The target was a bacterial protein annotated as a phosphatidylinositol kinase, or possibly one domain of it. Its binding site consisted of a largely hydrophobic helical surface and the adjoining loops.

Target sequence: MNRKGKVFFNGTPAGVIEQNDDGYIFAYDKEYLEDKSSKPISLTLPMRDEPYTSKTIFPFFDGLIPEGWLLDIATNNWKLNPRDRMGLLLAVCGDCIGAVHIEEIKA

Starting minibinder, 89 residues: NGEEEEIEEELRKLRAIHRYFMKGLSELAKAASDEQKNDPFKIYMEGRHAAGFARALEEELEDLLKRTKDEKAKRELRRMLRDLRRAFQ

In silico complex, binder last:
């Protein structure tokens, strides 16, 4: 199963986060890397051409997922699966005070 | 018909979500004003997560508003949107 989210930094498309059978992939968009004014979305994910890969969700993205009473609402009332970190990320995560938000890329 | 039933079910769901979310925001605001009882970093992070949740809820309310034909339901959806937006100004 392959799910993707377009990652925006300060309203500008910065890259793509993907989940597949092997884990997670994050890659910056080529156009984003070529823009001299671009900054990394996180100090843990420096800008580079090569994709990042991990068997588990990257800590930066996991930190965007709400906990506590917000997670309770998402799971109990919105019927989202709390074990599905990618699904939660795509459905209820945004960083309105910070710089990053994610839009699901529908297959 | 089936479409009207889906809209009514979605409205009930979003109404409940909105109610619980607004209550949680009120509690968060109280916690933020009483620094002696709460960790400031946790309050800040909860606020960021709440803002992101609010954006997701706003999108769902707007989508349902576009599909809703009943004028009373439209007024309720607009009120919920107004409450949500006002909380983050």
């Amino acid at each position: 199963m392959n799910r993707k989210g377009k990652v925006f930094f300060n309203g500008t498309p910065a890259g793509v986060i993907e989940q597949n059978d092997d884990g997670y992939i994050f890659a910056y968009d080529k156009e984003y890397l070529e823009d001299k004014s671009s900054k990394p979305i996180s100090l843990t994910l420096p800008m580079r051409d090569e994709p990042y890969t991990s068997k588990t969700i990257f800590p930066f993205f996991d930190g965007l997922i709400p906990e506590g009473w917000l997670l309770d609402i998402a799971t109990n009332n919105w019927k989202l699966n709390p074990r599905d970190r990618m699904g939660l990320l795509l459905a209820v995560c945004g960083d309105c005070i910070g710089a990053v938000h994610i839009e699901e890329i529908k297959a | 018909n089936g479409e009207e039933e889906e809209i009514e079910e979605e409205l009930r769901k979003l109404r409940a979500i909105h109610r619980y979310f607004m209550k949680g925001l009120s509690e968060l605001a109280k916690a933020a004003s009483d620094e002696q009882k709460n960790d400031p970093f946790k309050i800040y992070m909860e606020g960021r997560h709440a803002a992101g949740f609010a954006r997701a809820l706003e999108e769902e309310l707007e989508d349902l508003l576009k599909r809703t034909k009943d004028e009373k339901a439209k007024r309720e959806l607009r009120r919920m949107l107004r409450d949500l937006r006002r909380a983050f100004q």

On the target, W69, L70, I73, N77, W78 and V92 lay in helices, and the loops ran from G63 to E67 and from C93 to G98. The binder faced them with I17, Y20 and F21 of its first helix and a stretch of its second helix from R48 to E60. All structures and outcomes described here were computed, not measured experimentally. Each variant was made from the best design so far, the incumbent, and compared with it.

The binder with A16H/H49M was predicted to bind far less avidly than the starting design. Binder A16 had only grazed target N77, whereas H49 had hydrogen-bonded to the backbone of target G63 and rested against L64, I65 and P66. The variant had no reliable pose. Loss of the loop contacts was a plausible cause, although the swaps were not separated.

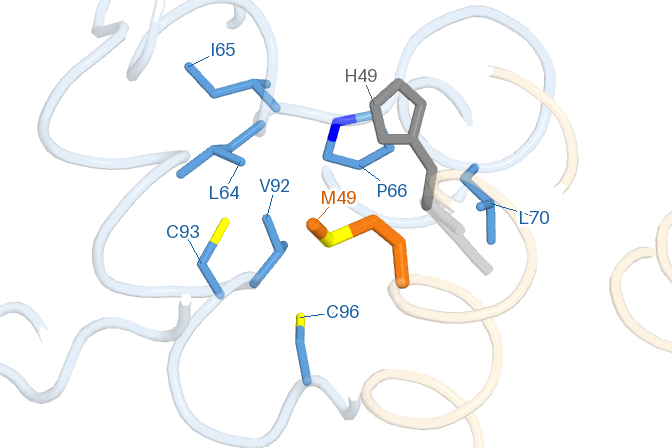
Binder swap H49M near target L64, I65 and P66, with the old side chain gray, the new one orange and target residues blue. Dashes in these pictures mark polar contacts in a single prediction; only those that persist from model to model count as bonds in the text.

Predicted binding after F53L was far weaker. From the second helix, binder F53 had nestled among target L70, I73, A74, W78 and V92, and with leucine the binder could not be placed with confidence. This hydrophobic pocket apparently depended on the size and shape of the phenyl ring.

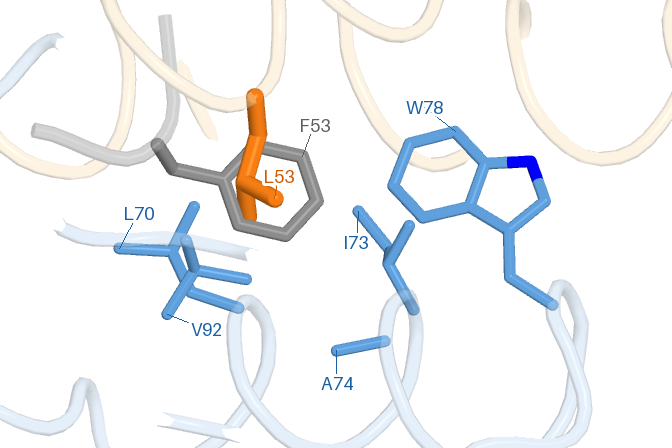
Binder swap F53L among target L70, I73, A74, W78 and V92.

Swapping in Y44Q/R55V was expected to give a weaker binder. In the second helix, Y44 had made no steady contact, while R55 had leaned on target C96. The new pose was uncertain, and neither swap could be singled out.

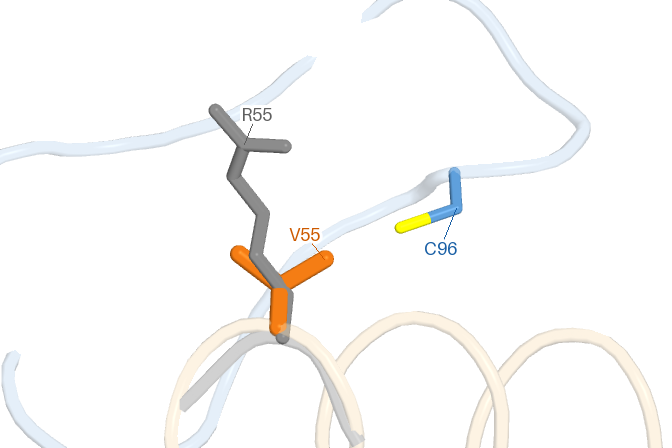
Binder swap R55V beside target C96, with the variant laid onto the earlier pose.

The binder with R48Q was predicted to bind about as avidly as the incumbent. Its R48 had formed a salt bridge with target D95 and lain against I97, whereas glutamine merely brushed that loop. The bridge therefore seemed to contribute little, and the starting design was retained.

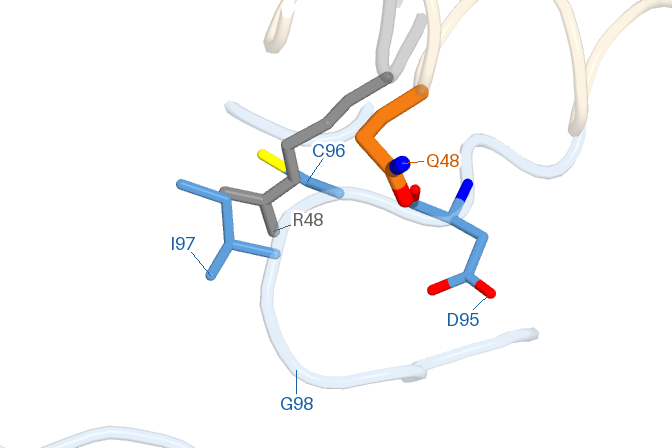
Binder swap R48Q beside target D95, C96, I97 and G98.

Modelled binding after I17R/G52R was stronger, and this variant became the incumbent. Binder position 17 exchanged packing against target I73, N77 and W78 for a hydrogen bond to N77. Where glycine had scarcely reached the target, R52 bonded to the V92 backbone and paired with the acidic D95. The pose shifted: binder Y20 gained a hydrogen bond to target D72, and binder R48 lost its bridge to D95. The reach and charge of R52 offered a possible explanation, but its effect was not isolated.

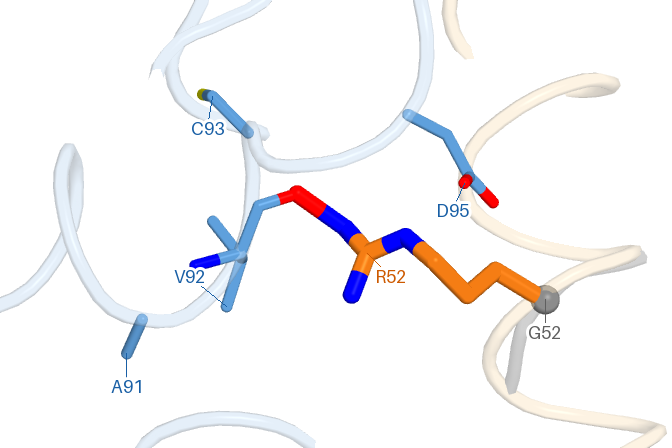
Binder swap G52R near target V92 and D95, with the old binder laid onto the new pose.

Introducing L28R/H49N was expected to leave a far weaker binder. Its L28, in the first helix, had touched target W69, while H49 had bonded to the backbone of target L64 and contacted P66, L70 and I97. No dependable pose emerged. Either a charge beside the tryptophan or a shorter side chain at the loop could have been responsible.

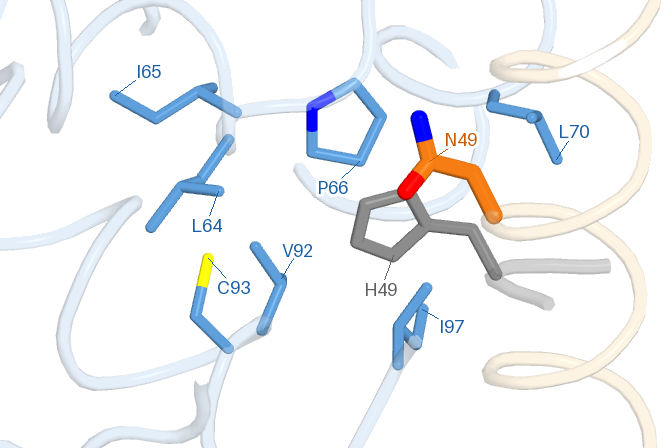
Binder swap H49N near target L64, P66, L70 and I97.

The binder with Y20K/L25F was predicted to bind less avidly than the incumbent. Its Y20 had lain across target W69, D72 and I73, but lysine kept only the I73 contact and lost the hydrogen bond to D72. Binder F25, though larger than leucine, made less contact with target W69. A new hydrogen bond from binder E46 to W69 apparently did not offset these first-helix losses.

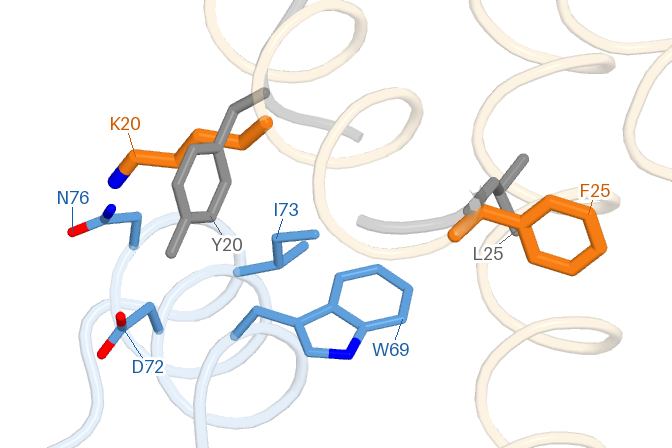
Binder swaps Y20K/L25F beside target W69, D72 and I73.

Computed binding after R17F/F21Y was about the same, so neither swap was kept. Binder F17 traded the hydrogen bond to target N77 for packing against I73, N77 and W78, while Y21 met target W69 and I73 as phenylalanine had. Both swaps may have been tolerated, or their effects may have cancelled.

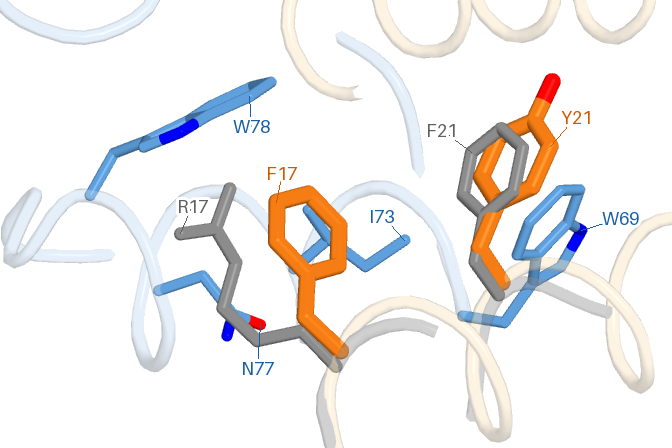
Binder swaps R17F/F21Y beside target W69, I73, N77 and W78.

Swapping in M45K was expected to give a stronger binder, and the swap was carried forward. In the second helix, methionine had rested on target L64 and I97. Lysine kept the L64 contact, hydrogen-bonded to the backbone of G63 and I65, and formed a salt bridge with E67. Its amino group probably suited a loop offering both carbonyl oxygens and a negative charge. Nearby, binder Y44 gained a bond to the backbone of target G98.

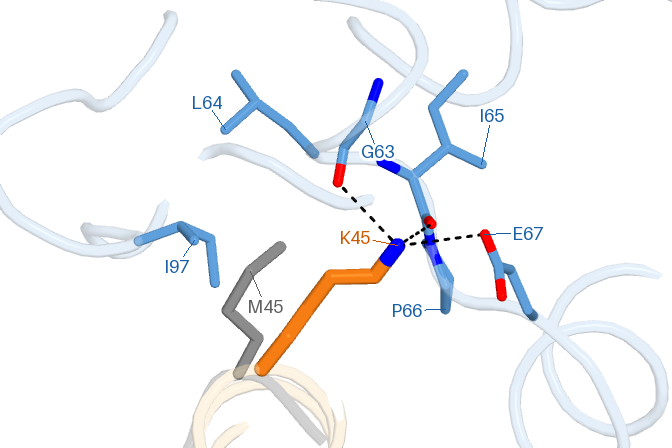
Binder swap M45K against target G63, L64, I65 and E67.

The binder with R17I/H49M was predicted to bind far less avidly than the new incumbent. The swaps removed side chains that had hydrogen-bonded to target N77 and the L64 backbone, respectively, and the complex could not be modelled reliably. Suspicion again fell on H49M, though it had not been made alone.

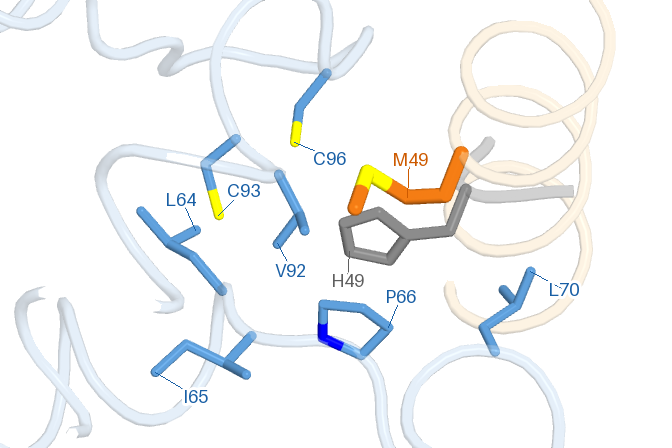
Binder swap H49M near target L64, I65, P66 and L70.

Predicted binding after Y20W was far weaker. The binder's tyrosine had combined packing on target W69 and I73 with a hydrogen bond to D72. Tryptophan is bulkier and lacks the hydroxyl, but without a trustworthy pose it was unclear which difference mattered.

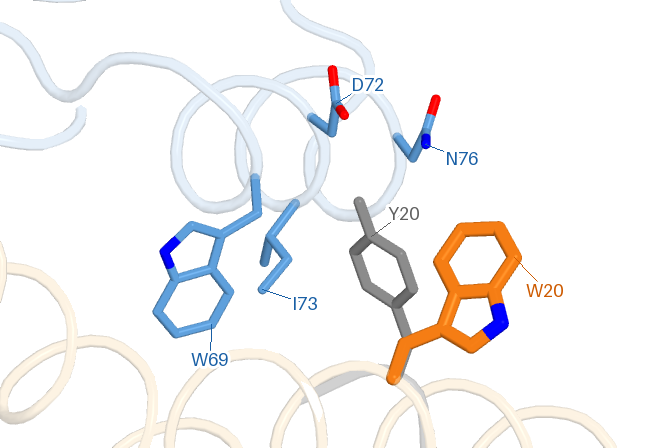
Binder swap Y20W near target W69, D72 and I73, with the variant laid onto the earlier pose.

Introducing H49I was expected to leave a weaker binder. Isoleucine kept contact with target P66 and I97 and added L70 and V92, but could not hydrogen-bond to the L64 backbone. Binder K45 also lost its bridge to target E67. Extra hydrophobic contact seemed a poor substitute for polar attachment to this loop.

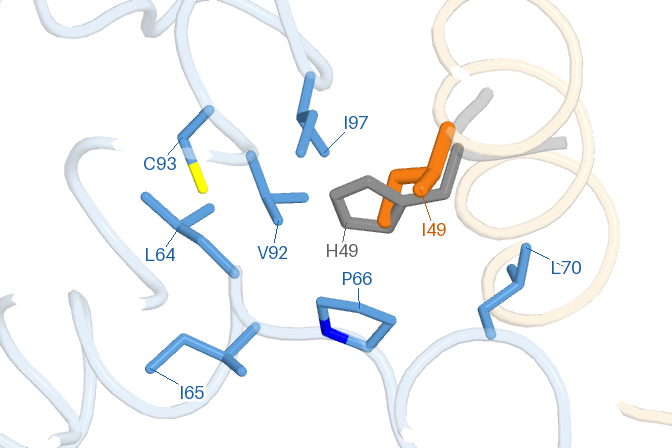
Binder swap H49I among target L64, P66, L70, V92 and I97.

The binder with Y44L/F53W was predicted to bind far less avidly than the incumbent. Its Y44 had engaged target I97 and G98, and F53 had occupied the hydrophobic pocket. The variant's placement was unresolved. Tryptophan may have overfilled the pocket, although losing the tyrosine's hydrogen bond could also have contributed.

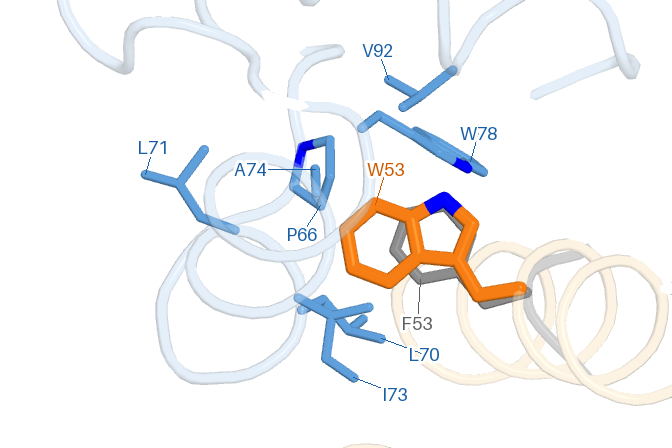
Binder swap F53W among target L70, I73, A74, W78 and V92.

Modelled binding after F21V was far weaker. Binder F21 had pressed against target W69 and I73, and no convincing pose remained with valine. The short, branched side chain presumably could not span the surface covered by the ring.

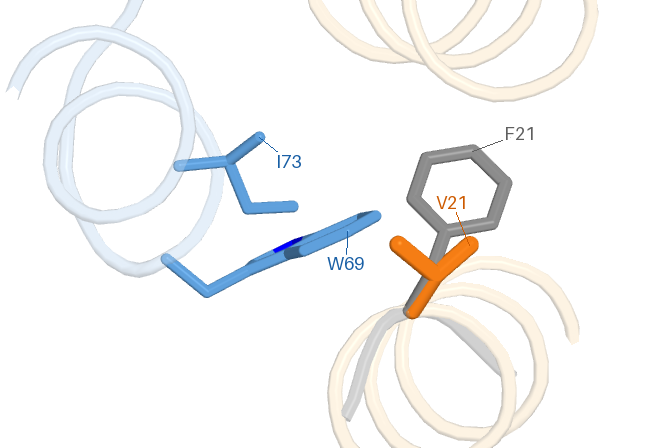
Binder swap F21V beside target W69 and I73.

Swapping in E46Q/A56M was expected to give a stronger binder, which became the incumbent. Like glutamate, binder Q46 hydrogen-bonded to target W69 and touched L70, while M56, like alanine, met target W78. The unchanged contacts did not explain the gain. Removing a charge beside nonpolar residues, or covering W78 more fully, might have helped.

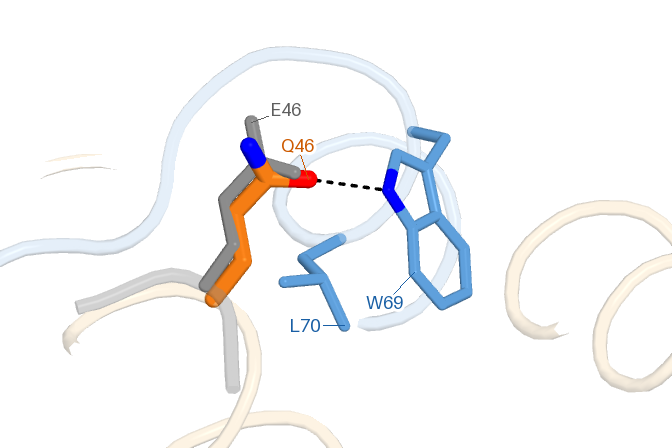
Binder swap E46Q beside target W69 and L70.

The binder with S26A/R55K was predicted to bind less avidly than this incumbent. Position 26, in its first helix, had no lasting target contact in either form. Binder R55 had formed a salt bridge with target D95, which lysine failed to maintain, suggesting that arginine's reach or geometry mattered beyond its charge. An effect of S26A was not excluded.

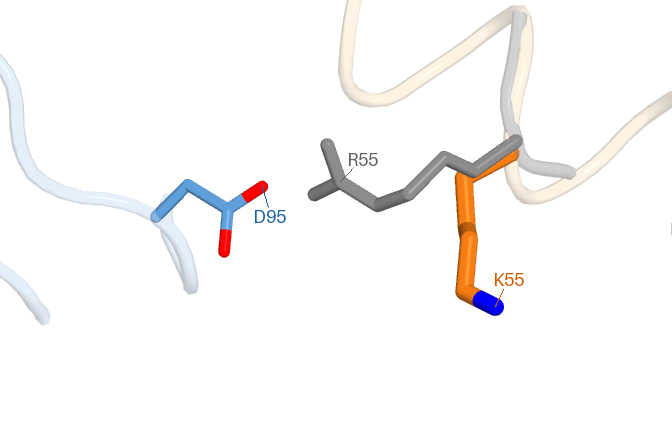
Binder swap R55K beside target D95.

Computed binding after F53D/R55N was far weaker. The swaps replaced the binder's pocket-filling ring with a carboxylate and removed a charged partner of target D95. The pose was doubtful, but burying an acid and losing a salt bridge were both plausible costs.

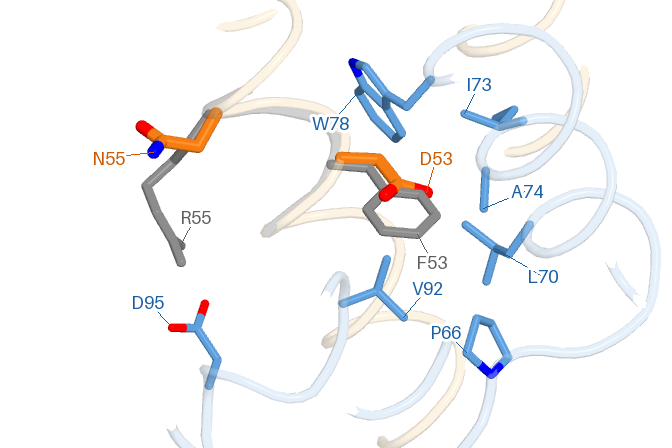
Binder swaps F53D/R55N near target L70, W78, V92 and D95, with the variant laid onto the earlier pose.

Introducing R17I was expected to leave a stronger binder, and the swap was kept. Isoleucine gave up a hydrogen bond to the backbone of target N77 but still rested against that residue. Meanwhile, binder L57 gained contact with target W78, and binder E60 bonded to N77, so the benefit may have come through the second helix. The result also pointed to H49M as the likelier liability in R17I/H49M.

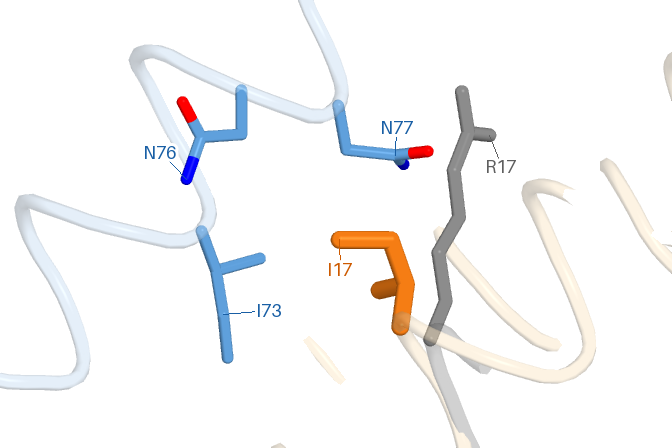
Binder swap R17I beside target I73, N76 and N77.

This last variant was the best overall, with a confidently modelled interface and far stronger predicted binding than the start. With position 17 back to isoleucine, it differed from the start by M45K/E46Q/G52R/A56M, all in the second helix.

Final sequence: NGEEEEIEEELRKLRAIHRYFMKGLSELAKAASDEQKNDPFKIYKQGRHAARFARMLEEELEDLLKRTKDEKAKRELRRMLRDLRRAFQ

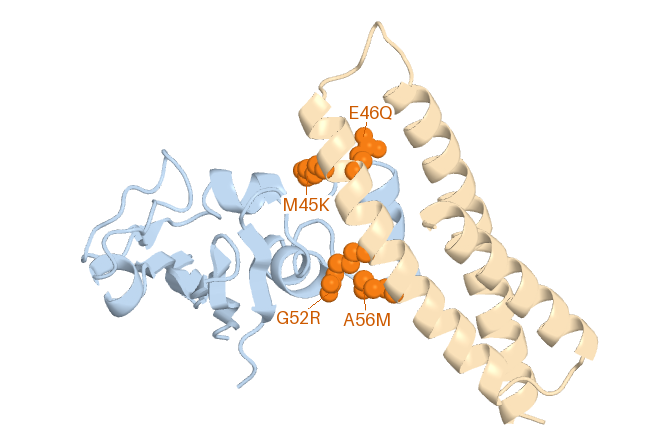
The final complex, with the target pale blue, the binder pale orange and side chains that differ from the start shown as orange spheres.

Taken together, the predictions favored a binder that met the target's helical surface with fitted aromatic rings and its loops with polar side chains. Binder F53 filled the pocket between target L70 and W78, F21 covered W69 and I73, and Y20 added a hydrogen bond to D72. Hydrophobic residues at binder positions 17 and 56 suited the edge at target N77 and W78, and neutral Q46 suited W69, although positions 46 and 56 were only changed together. At the loops, the favored arrangement had binder K45 and H49 bonding to the target backbone, K45 pairing with E67, and arginines at 52 and 55 facing D95. The changes to avoid were a smaller, larger or charged residue at binder position 53, a small one at 21, and replacement of Y20, H49 or R55, with the evidence firmest where a swap had been made alone.